A phenylalanine on a loop of the target, an SMI1/KNR4 family protein from Pseudomonas, lies against both the framework and the loops of a 125-residue nanobody. Other aromatic side chains surround it, with acidic residues nearby. Every structure and every statement about binding here comes from computational prediction, not measurement.

Target: MTPEQFLAKVAFVKQRQPAWFMAQDPDCATLQAVHEAEQSLGVKLPAPYVLFATRLNAGYFAFINLFSVAPDSDWNIVARNAEFDLPDDIVAFSDDGTGGYHAFRIDNGCCLEQVVYHDTDTGETLDTGQGFFDFVIEHAFQPEYFGLQLP

Starting nanobody: QVQLVESGGGLVQAGGSLRLACIASGRTDSIILVAWFRQAPGKEREFVAAIMAARDITYYGESVKGRFTISRDNAKNTVYLQMNRLKPEDTAVYFCAADAASTDGPYPGKRYWFWGQGTQVTVSS

Here is the predicted structure of the unmutated complex.
């Protein structure tokens, strides 16, 4: 999915279900906040996540919790990753509230854009087979369950 | 697996109130959120309200905001929908739904929706 396709799908859902976006952070993050988060994490964040963080509002993004790079966010990605006992080779970007985390795998100081799921109860990390944009559209909006025909 | 049973539907006069309950059973520790939807004859299913299982974050459809309140009682595995100042246009079948992580999908934590059978709410003029 391209950045343009992703943003068009988000705009379509926001128009039809504005109530799903009432629990987000008030502002998107700055590019400087991205760089500071990358420095603190010691990794480069994937381009699709950076687009999300700087163009859209994090926090509760419809029905999923998406972490922010903003230092004043309750869902700051640096703070949340420091709080959890996660493997050294992932950066979590979403907490499902059940002890599971969606994350990016780290390869040579760079986050891959493919989404993995880490279950803290089992200690397992498994590939979801999705990129970040596809993950967000499916998990935040669940179009087949809500009858949404996304553009 | 999660199973949901709705109760509390019925006939009420306009301006009245009803309280719906959604009782969850099975793997309730896998529930991420619980939502209410409604469907009137000949209309598409409409989002009504949702509550996150792990946090007190609630969402309301524009047509019900200020009149309906969603809440939960974790000790009873129950989510409530308090419906006040009911209008004839609130007449619908109300469905409880749960969004839950599952171990049966292609990976642990893939989210699935589970639905109740629905309860009729009828608001007379």
């Amino acid at each position: 999915m391209t950045p343009e396709q992703f943003l068009a799908k988000v705009a379509f859902v926001k128009q039809r279900q504005p109530a799903w976006f009432m629990a987000q952070d008030p502002d998107c993050a700055t590019l400087q906040a991205v760089h500071e988060a990358e420095q603190s994490l010691g990794v480069k964040l994937p381009a699709p996540y950076v687009l999300f963080a700087t163009r859209l509002n994090a926090g509760y993004f419809a029905f999923i919790n998406l972490f922010s790079v903003a230092p004043d966010s309750d869902w700051n990605i640096v703070a949340r990753n420091a709080e959890f006992d996660l493997p050294d080779d992932i950066v979590a970007f979403s907490d499902d509230g059940t002890g599971g985390y969606h994350a990016f795998r780290i390869d040579n100081g760079c986050c891959l854009e493919q989404v993995v799921y880490h279950d803290t109860d089992t200690g397992e990390t498994l590939d979801t087979g999705q990129g970040f944009f596809d993950f967000v559209i499916e998990h935040a909006f669940q179009p087949e369950y809500f009858g949404l025909q996304l553009p | 697996q999660v199973q949901l049973v709705e109760s509390g539907g019925g006939l009420v006069q306009a301006g009245g109130s009803l309280r719906l309950a959604c009782i969850a059973s099975g793997r309730t520790d896998s529930i991420i959120l619980v939502a209410w939807f409604r469907q009137a004859p000949g209309k598409e299913r409409e989002f009504v309200a949702a509550i996150m299982a792990a946090r007190d974050i609630t969402y309301y459809g524009e047509s019900v905001k200020g009149r309906f309140t969603i809440s939960r009682d974790n000790a009873k595995n129950t989510v409530y929908l308090q419906m006040n100042r009911l209008k004839p246009e609130d007449t619908a079948v109300y469905f409880c739904a749960a969004d839950a992580a599952s171990t049966d999908g292609p990976y642990p934590g893939k989210r699935y929706w589970f639905w109740g059978q629905g309860t009729q709410v009828t608001v007379s003029s």

Residues are numbered sequentially along each chain, not by an antibody scheme. The phenylalanine is the target's F63. All mutations are in the nanobody, and each mutant is built on and compared with the current lead, initially the starting design.

## Mutant 1: G109->A

G109, in CDR3, only grazes the target's H102 and Y117. Adding a methyl group is predicted to be very harmful, and the mutant has no reliable pose. The loop may need a backbone shape that glycine adopts easily, or there may be no room for a side chain.

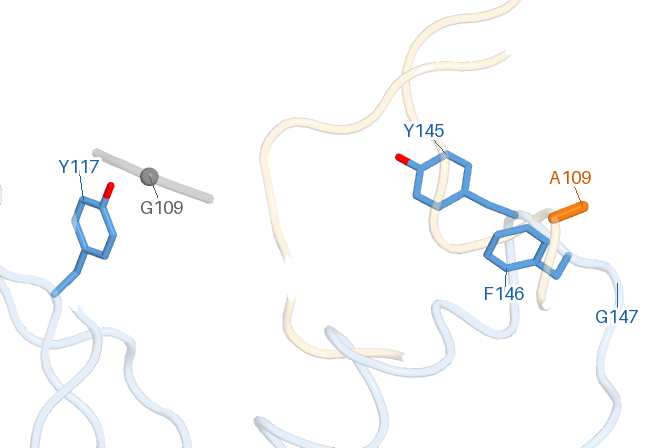
G109->A overlaid on the lead's pose near target Y117, Y145 and F146, with the old side chain gray, the new orange and target residues blue. Here and below, any dashes link polar atoms that lie close in one sampled model; only those that persist from model to model count as bonds in the text.

## Mutant 2: Y112->I

Y112 of CDR3 brushes the target's Y145. With isoleucine, predicted binding is essentially unchanged, and the lead stays. I112 makes no steady contact, and the salt bridge from nanobody R55 to target D95 disappears. Neither that bridge nor this ring seems to contribute much.

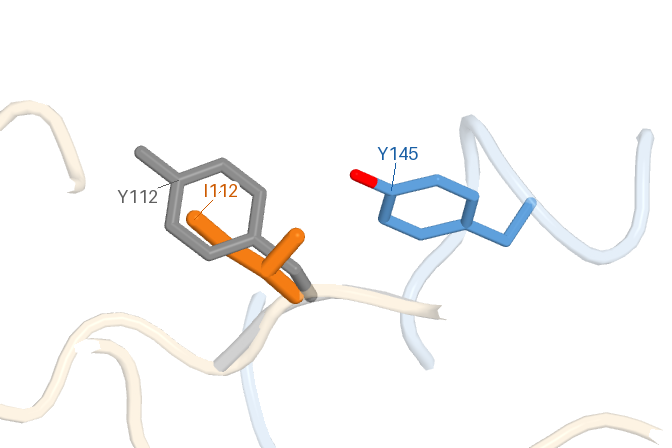
Y112->I beside target Y145.

## Mutant 3: Y59->D

Y59, in CDR2, rests against the target's W20, A23 and F63 and hydrogen-bonds to the backbone of A62. The mutant scores far below the current lead, with no dependable placement. Aspartate probably cannot fill the ring's space, and it brings charge into a hydrophobic patch.

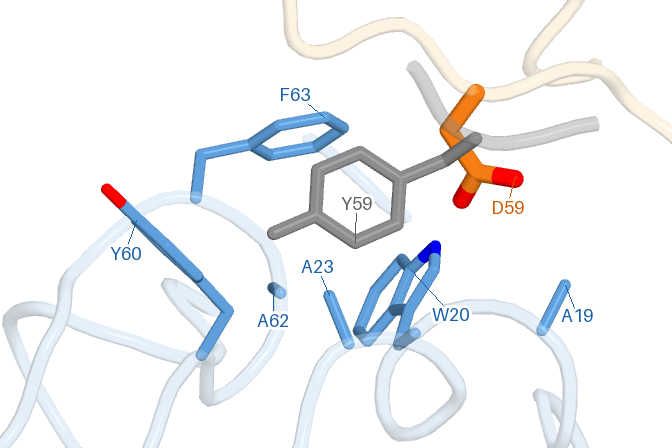
Y59->D among target W20, A23, A62 and F63.

## Mutant 4: M52->K + R55->M

Both CDR2 residues lie against the target's Y60. R55 also hydrogen-bonds to it and pairs with target D95, though it sits near the like-charged target R80. The modelled interface deteriorates, and the pose becomes uncertain. Lysine may be a poor partner for this largely nonpolar surface, but the two mutations cannot be separated.

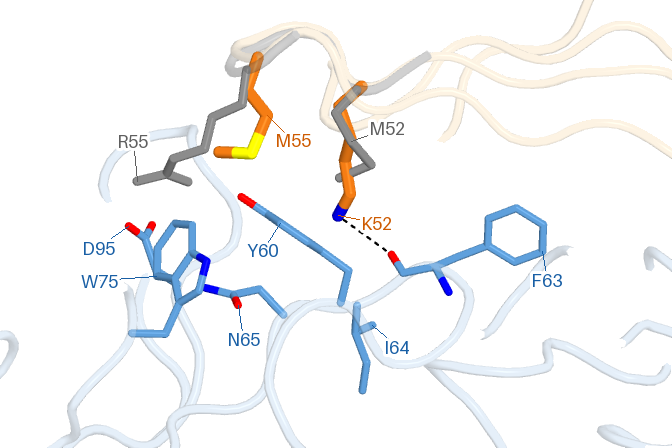
M52->K + R55->M near target Y60, F63, W75 and D95.

## Mutant 5: A50->H + W113->Y

A50 in CDR2 just reaches the target's F63. W113 in CDR3 lies across target Q142, Y145 and F146 and hydrogen-bonds to Q142. The pair is predicted to be strongly deleterious, leaving no trustworthy pose. Histidine could crowd F63, tyrosine could cover too little of tryptophan's footprint, or both.

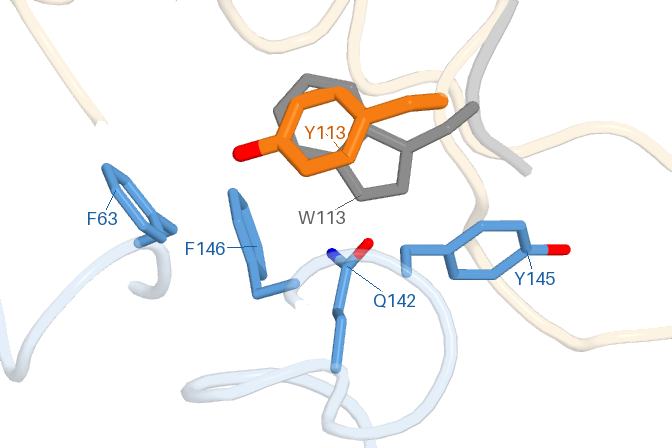
W113->Y overlaid on the lead's pose, with target F63, Q142, Y145 and F146.

## Mutant 6: I31->S + Y59->V

I31 in CDR1 lightly touches the target's T98, while Y59 occupies the patch around target W20 and F63. Predicted binding is sharply reduced, and no clear pose emerges. Valine is hydrophobic but probably too short to replace the ring, although the serine may share the blame.

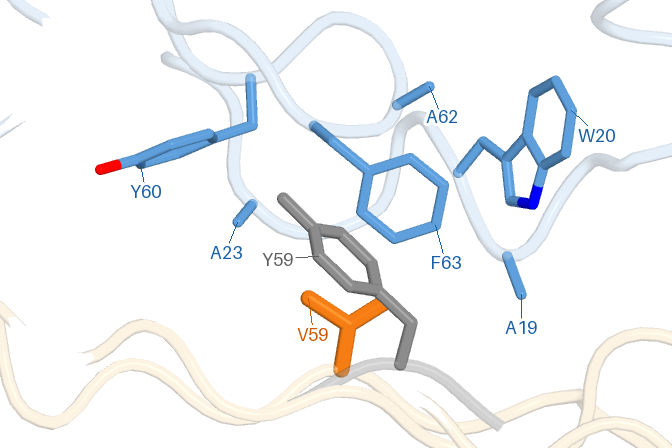
Y59->V among target W20, A23, A62 and F63.

## Mutant 7: K110->E

K110 in CDR3 forms a salt bridge with the target's E138. Reversing the charge is predicted to be highly harmful, and the nanobody finds no settled position. Repulsion between the glutamates is plausible, though simply losing the lysine could be enough.

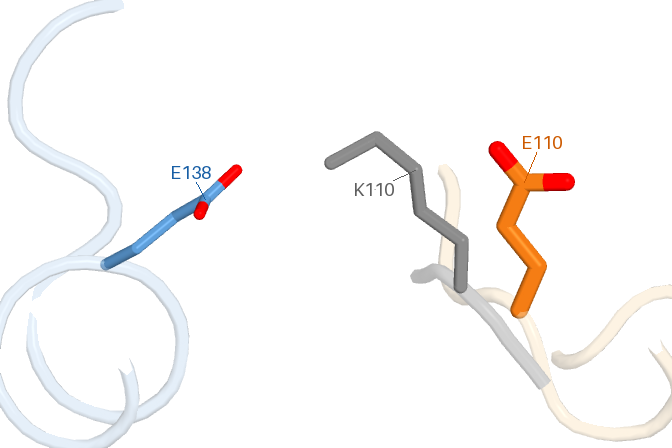
K110->E overlaid on the lead's pose beside target E138.

## Mutant 8: A54->G + P108->R

A54 in CDR2 skims the target's G97, and P108 in CDR3 sits on the strand residues Y117 and L126 of the target. Together the mutations are predicted to be neutral, so neither is kept.

G54 has no steady partner, while R108 forms salt bridges with target D119 and E124. Nanobody Y59 trades packing on target A23 for A62, and nanobody F47 leaves target F63. The new ion pairs may merely offset the lost nonpolar contacts.

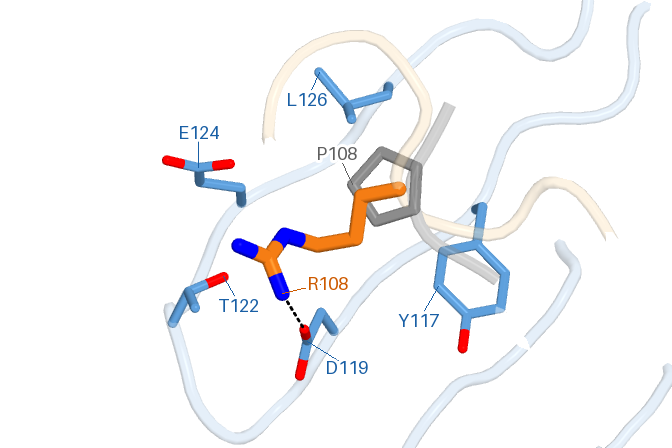
P108->R with target Y117, D119, E124 and L126.

## Mutant 9: R111->K

R111 in CDR3 hydrogen-bonds to the backbone of the target's F63 and leans on target H139. Although lysine keeps the charge, the modelled interface deteriorates severely, with no credible pose. The position likely needs arginine's reach and its flat guanidinium group, which can donate hydrogen bonds while lying against a ring.

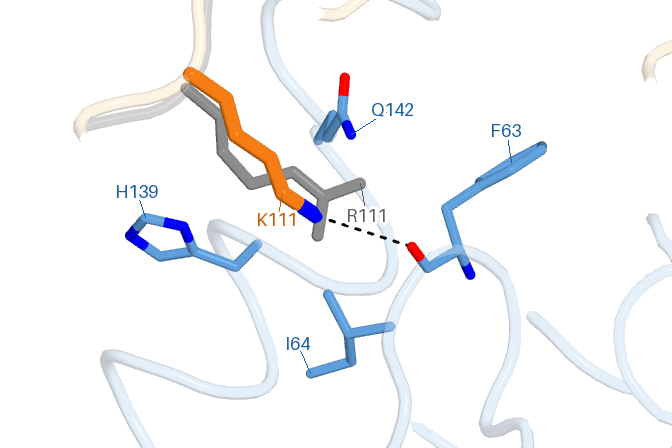
R111->K near target F63, H139 and Q142.

## Mutant 10: G109->M + W113->I

G109 passes close to the target's H102 and Y117, and W113 covers target Q142, Y145 and F146. This mutant scores well below the current lead, by a wide margin, and cannot be placed reliably. Since alanine at 109 is already damaging, methionine could account for the loss. Isoleucine also lacks tryptophan's ring and hydrogen-bond donor, but its share is unknown.

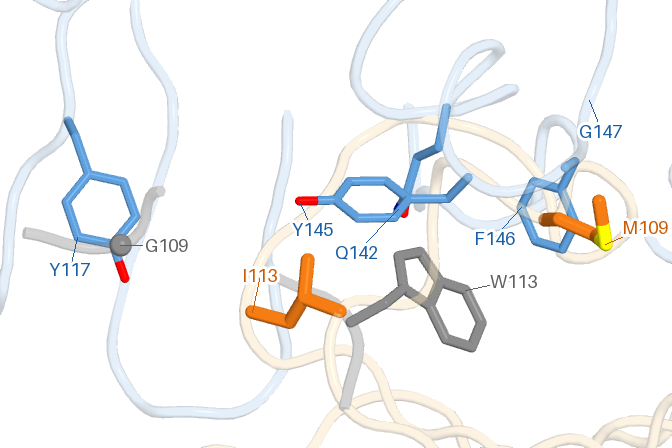
G109->M + W113->I overlaid on the lead's pose, with target Y117, Q142, Y145 and F146.

## Mutant 11: D99->Q

D99 in CDR3 hydrogen-bonds to the target's Q142. Glutamine is predicted to be beneficial, and this mutant becomes the current lead.

Q99 keeps the hydrogen bond, while nanobody R55 loses its hydrogen bond to target Y60 and its salt bridge to D95. These contacts do not explain the gain. Perhaps a neutral amide costs less than a carboxylate to shield from water.

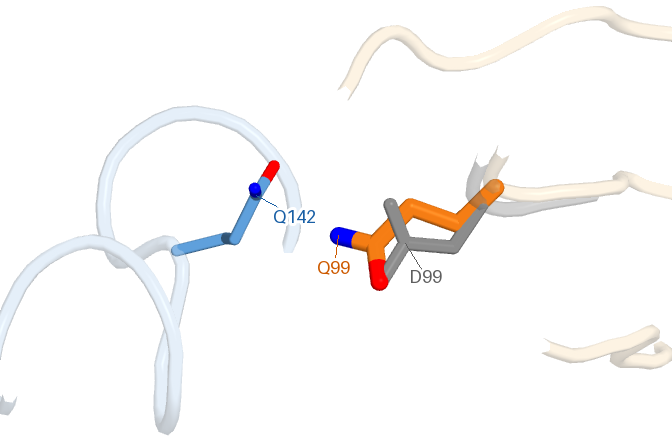
D99->Q beside target Q142.

## Mutant 12: K110->L

In the new lead, K110 still pairs with the target's E138. Predicted binding is greatly reduced with leucine, and the pose is no longer well defined. Leucine is uncharged, so repulsion cannot explain both losses at 110. Lysine itself seems to matter, whether for its charge or for the loop's shape.

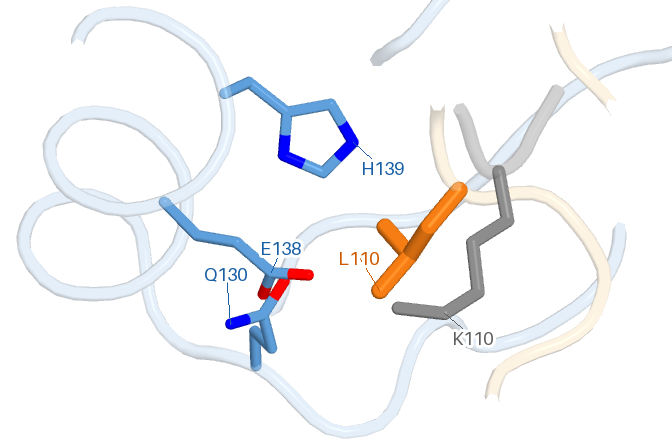
K110->L overlaid on the lead's pose, with target Q130, E138 and H139.

## Mutant 13: Y59->E

Y59 now contacts the target's W20 and F63 and keeps its hydrogen bond to the A62 backbone. Glutamate is predicted to be severely deleterious and yields no convincing pose. Its extra length over aspartate brings no rescue, suggesting that a carboxylate is ill suited to this aromatic patch.

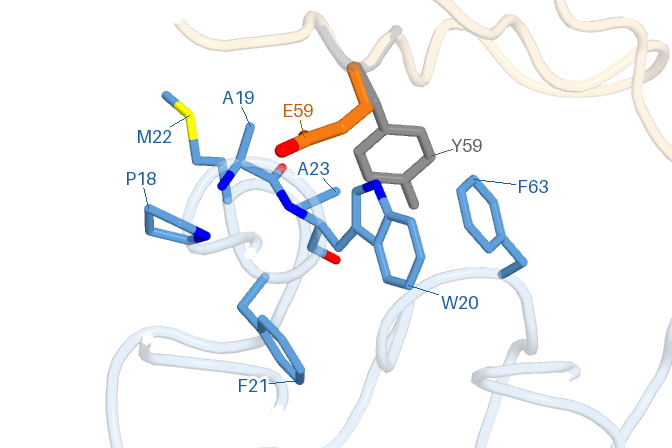
Y59->E overlaid on the lead's pose near target W20, A23 and F63.

## Mutant 14: M52->V + Y59->L

M52 lies against the target's Y60 and F63, and Y59 spans target W20, A62 and F63. The mutant scores below the current lead and is set aside.

V52 retains only target Y60, and L59 only packs against A62. Other contacts shift: nanobody R55 regains target D95 but leaves Y60, and nanobody K110 loses target E138. Both smaller side chains let go of F63, a likely cause of the decline, though neither is tested alone.

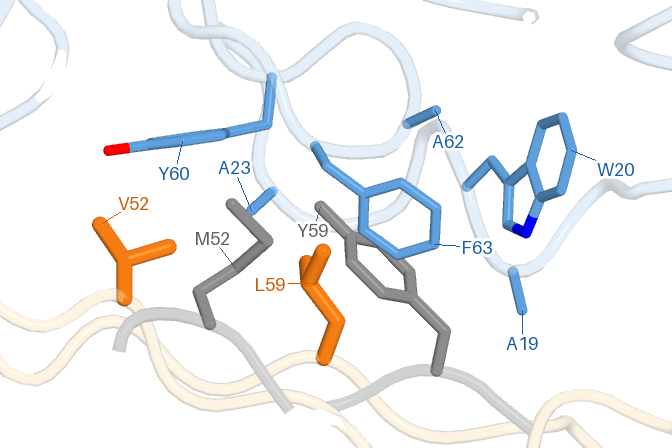
M52->V + Y59->L near target W20, Y60, A62 and F63.

## Mutant 15: G105->R + P106->E

Neither of these CDR3 residues has a steady contact with the target. With both replaced, the modelled interface improves, and the mutant takes over as the current lead, carrying Q99 along.

R105 forms a salt bridge with target E124 and lies against L126, while E106 finds no regular partner. The arginine is the likelier contributor, but E106 could help by reshaping the loop. Nanobody F47 leaves target W20, and nanobody Y107 leaves target T128. The K110 bridge to target E138 also goes, so that bridge alone may not explain the lysine's importance.

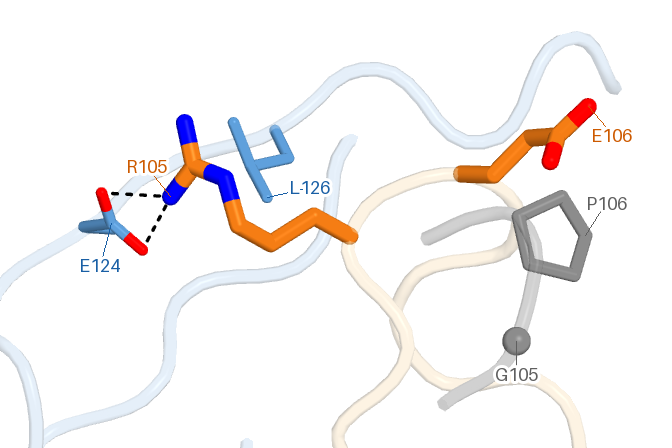
G105->R + P106->E beside target E124 and L126, with the previous lead overlaid on the new pose.

## Mutant 16: R105->K + P108->V

R105 engages the target's E124 and L126, and P108 rests on target Y117 and L126. The combination is predicted to be harmful and is not kept.

K105 hardly reaches either partner, whereas V108 preserves proline's contacts, and nanobody R45 gains a hydrogen bond to the target's Y145 backbone. The shorter lysine probably costs the salt bridge, though losing proline's rigidity may also count.

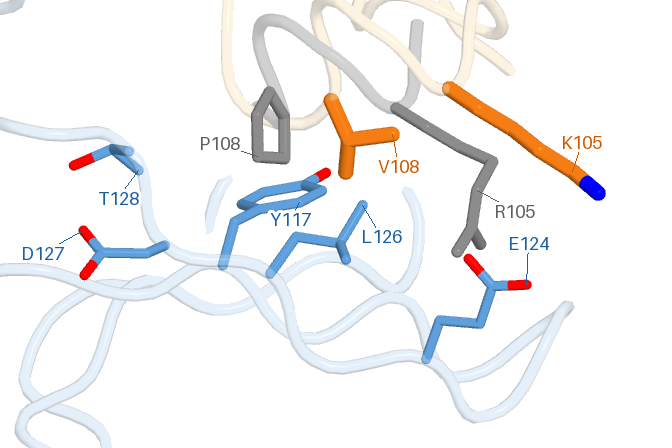
R105->K + P108->V with target Y117, E124 and L126.

## What the target wants

The best design is mutant 15, carrying D99->Q + G105->R + P106->E. It scores far above the starting nanobody, and its predicted interface is moderately confident.

Final nanobody: QVQLVESGGGLVQAGGSLRLACIASGRTDSIILVAWFRQAPGKEREFVAAIMAARDITYYGESVKGRFTISRDNAKNTVYLQMNRLKPEDTAVYFCAAQAASTDREYPGKRYWFWGQGTQVTVSS

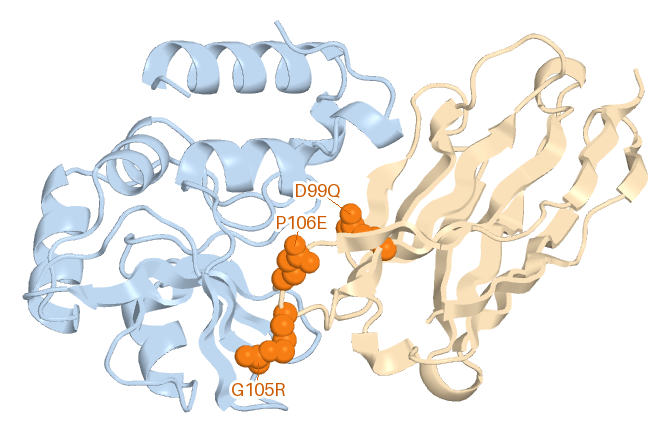
The final complex, with the target pale blue, the nanobody pale orange and the changed side chains as orange spheres.

The predictions favor large hydrophobic side chains around the target's F63, Y60 and W20. Nanobody L33, F47, M52, I57 and especially Y59 supply them, with Y59 and R111 also hydrogen-bonding to the target's backbone. Nanobody W113 and F37 meet the helix bearing target F146, although W113 is never changed alone.

At the polar parts of the site, the models prefer glutamine to aspartate at nanobody position 99, facing target Q142. They also favor arginine at 105, introduced with E106, reaching target E124 and L126. Position 112 tolerates isoleucine, and 108 appears to accept arginine alongside G54.

The predictions argue against acidic or smaller residues at nanobody position 59, any side chain at 109, and replacing K110 or R111, even when lysine preserves the charge at 111.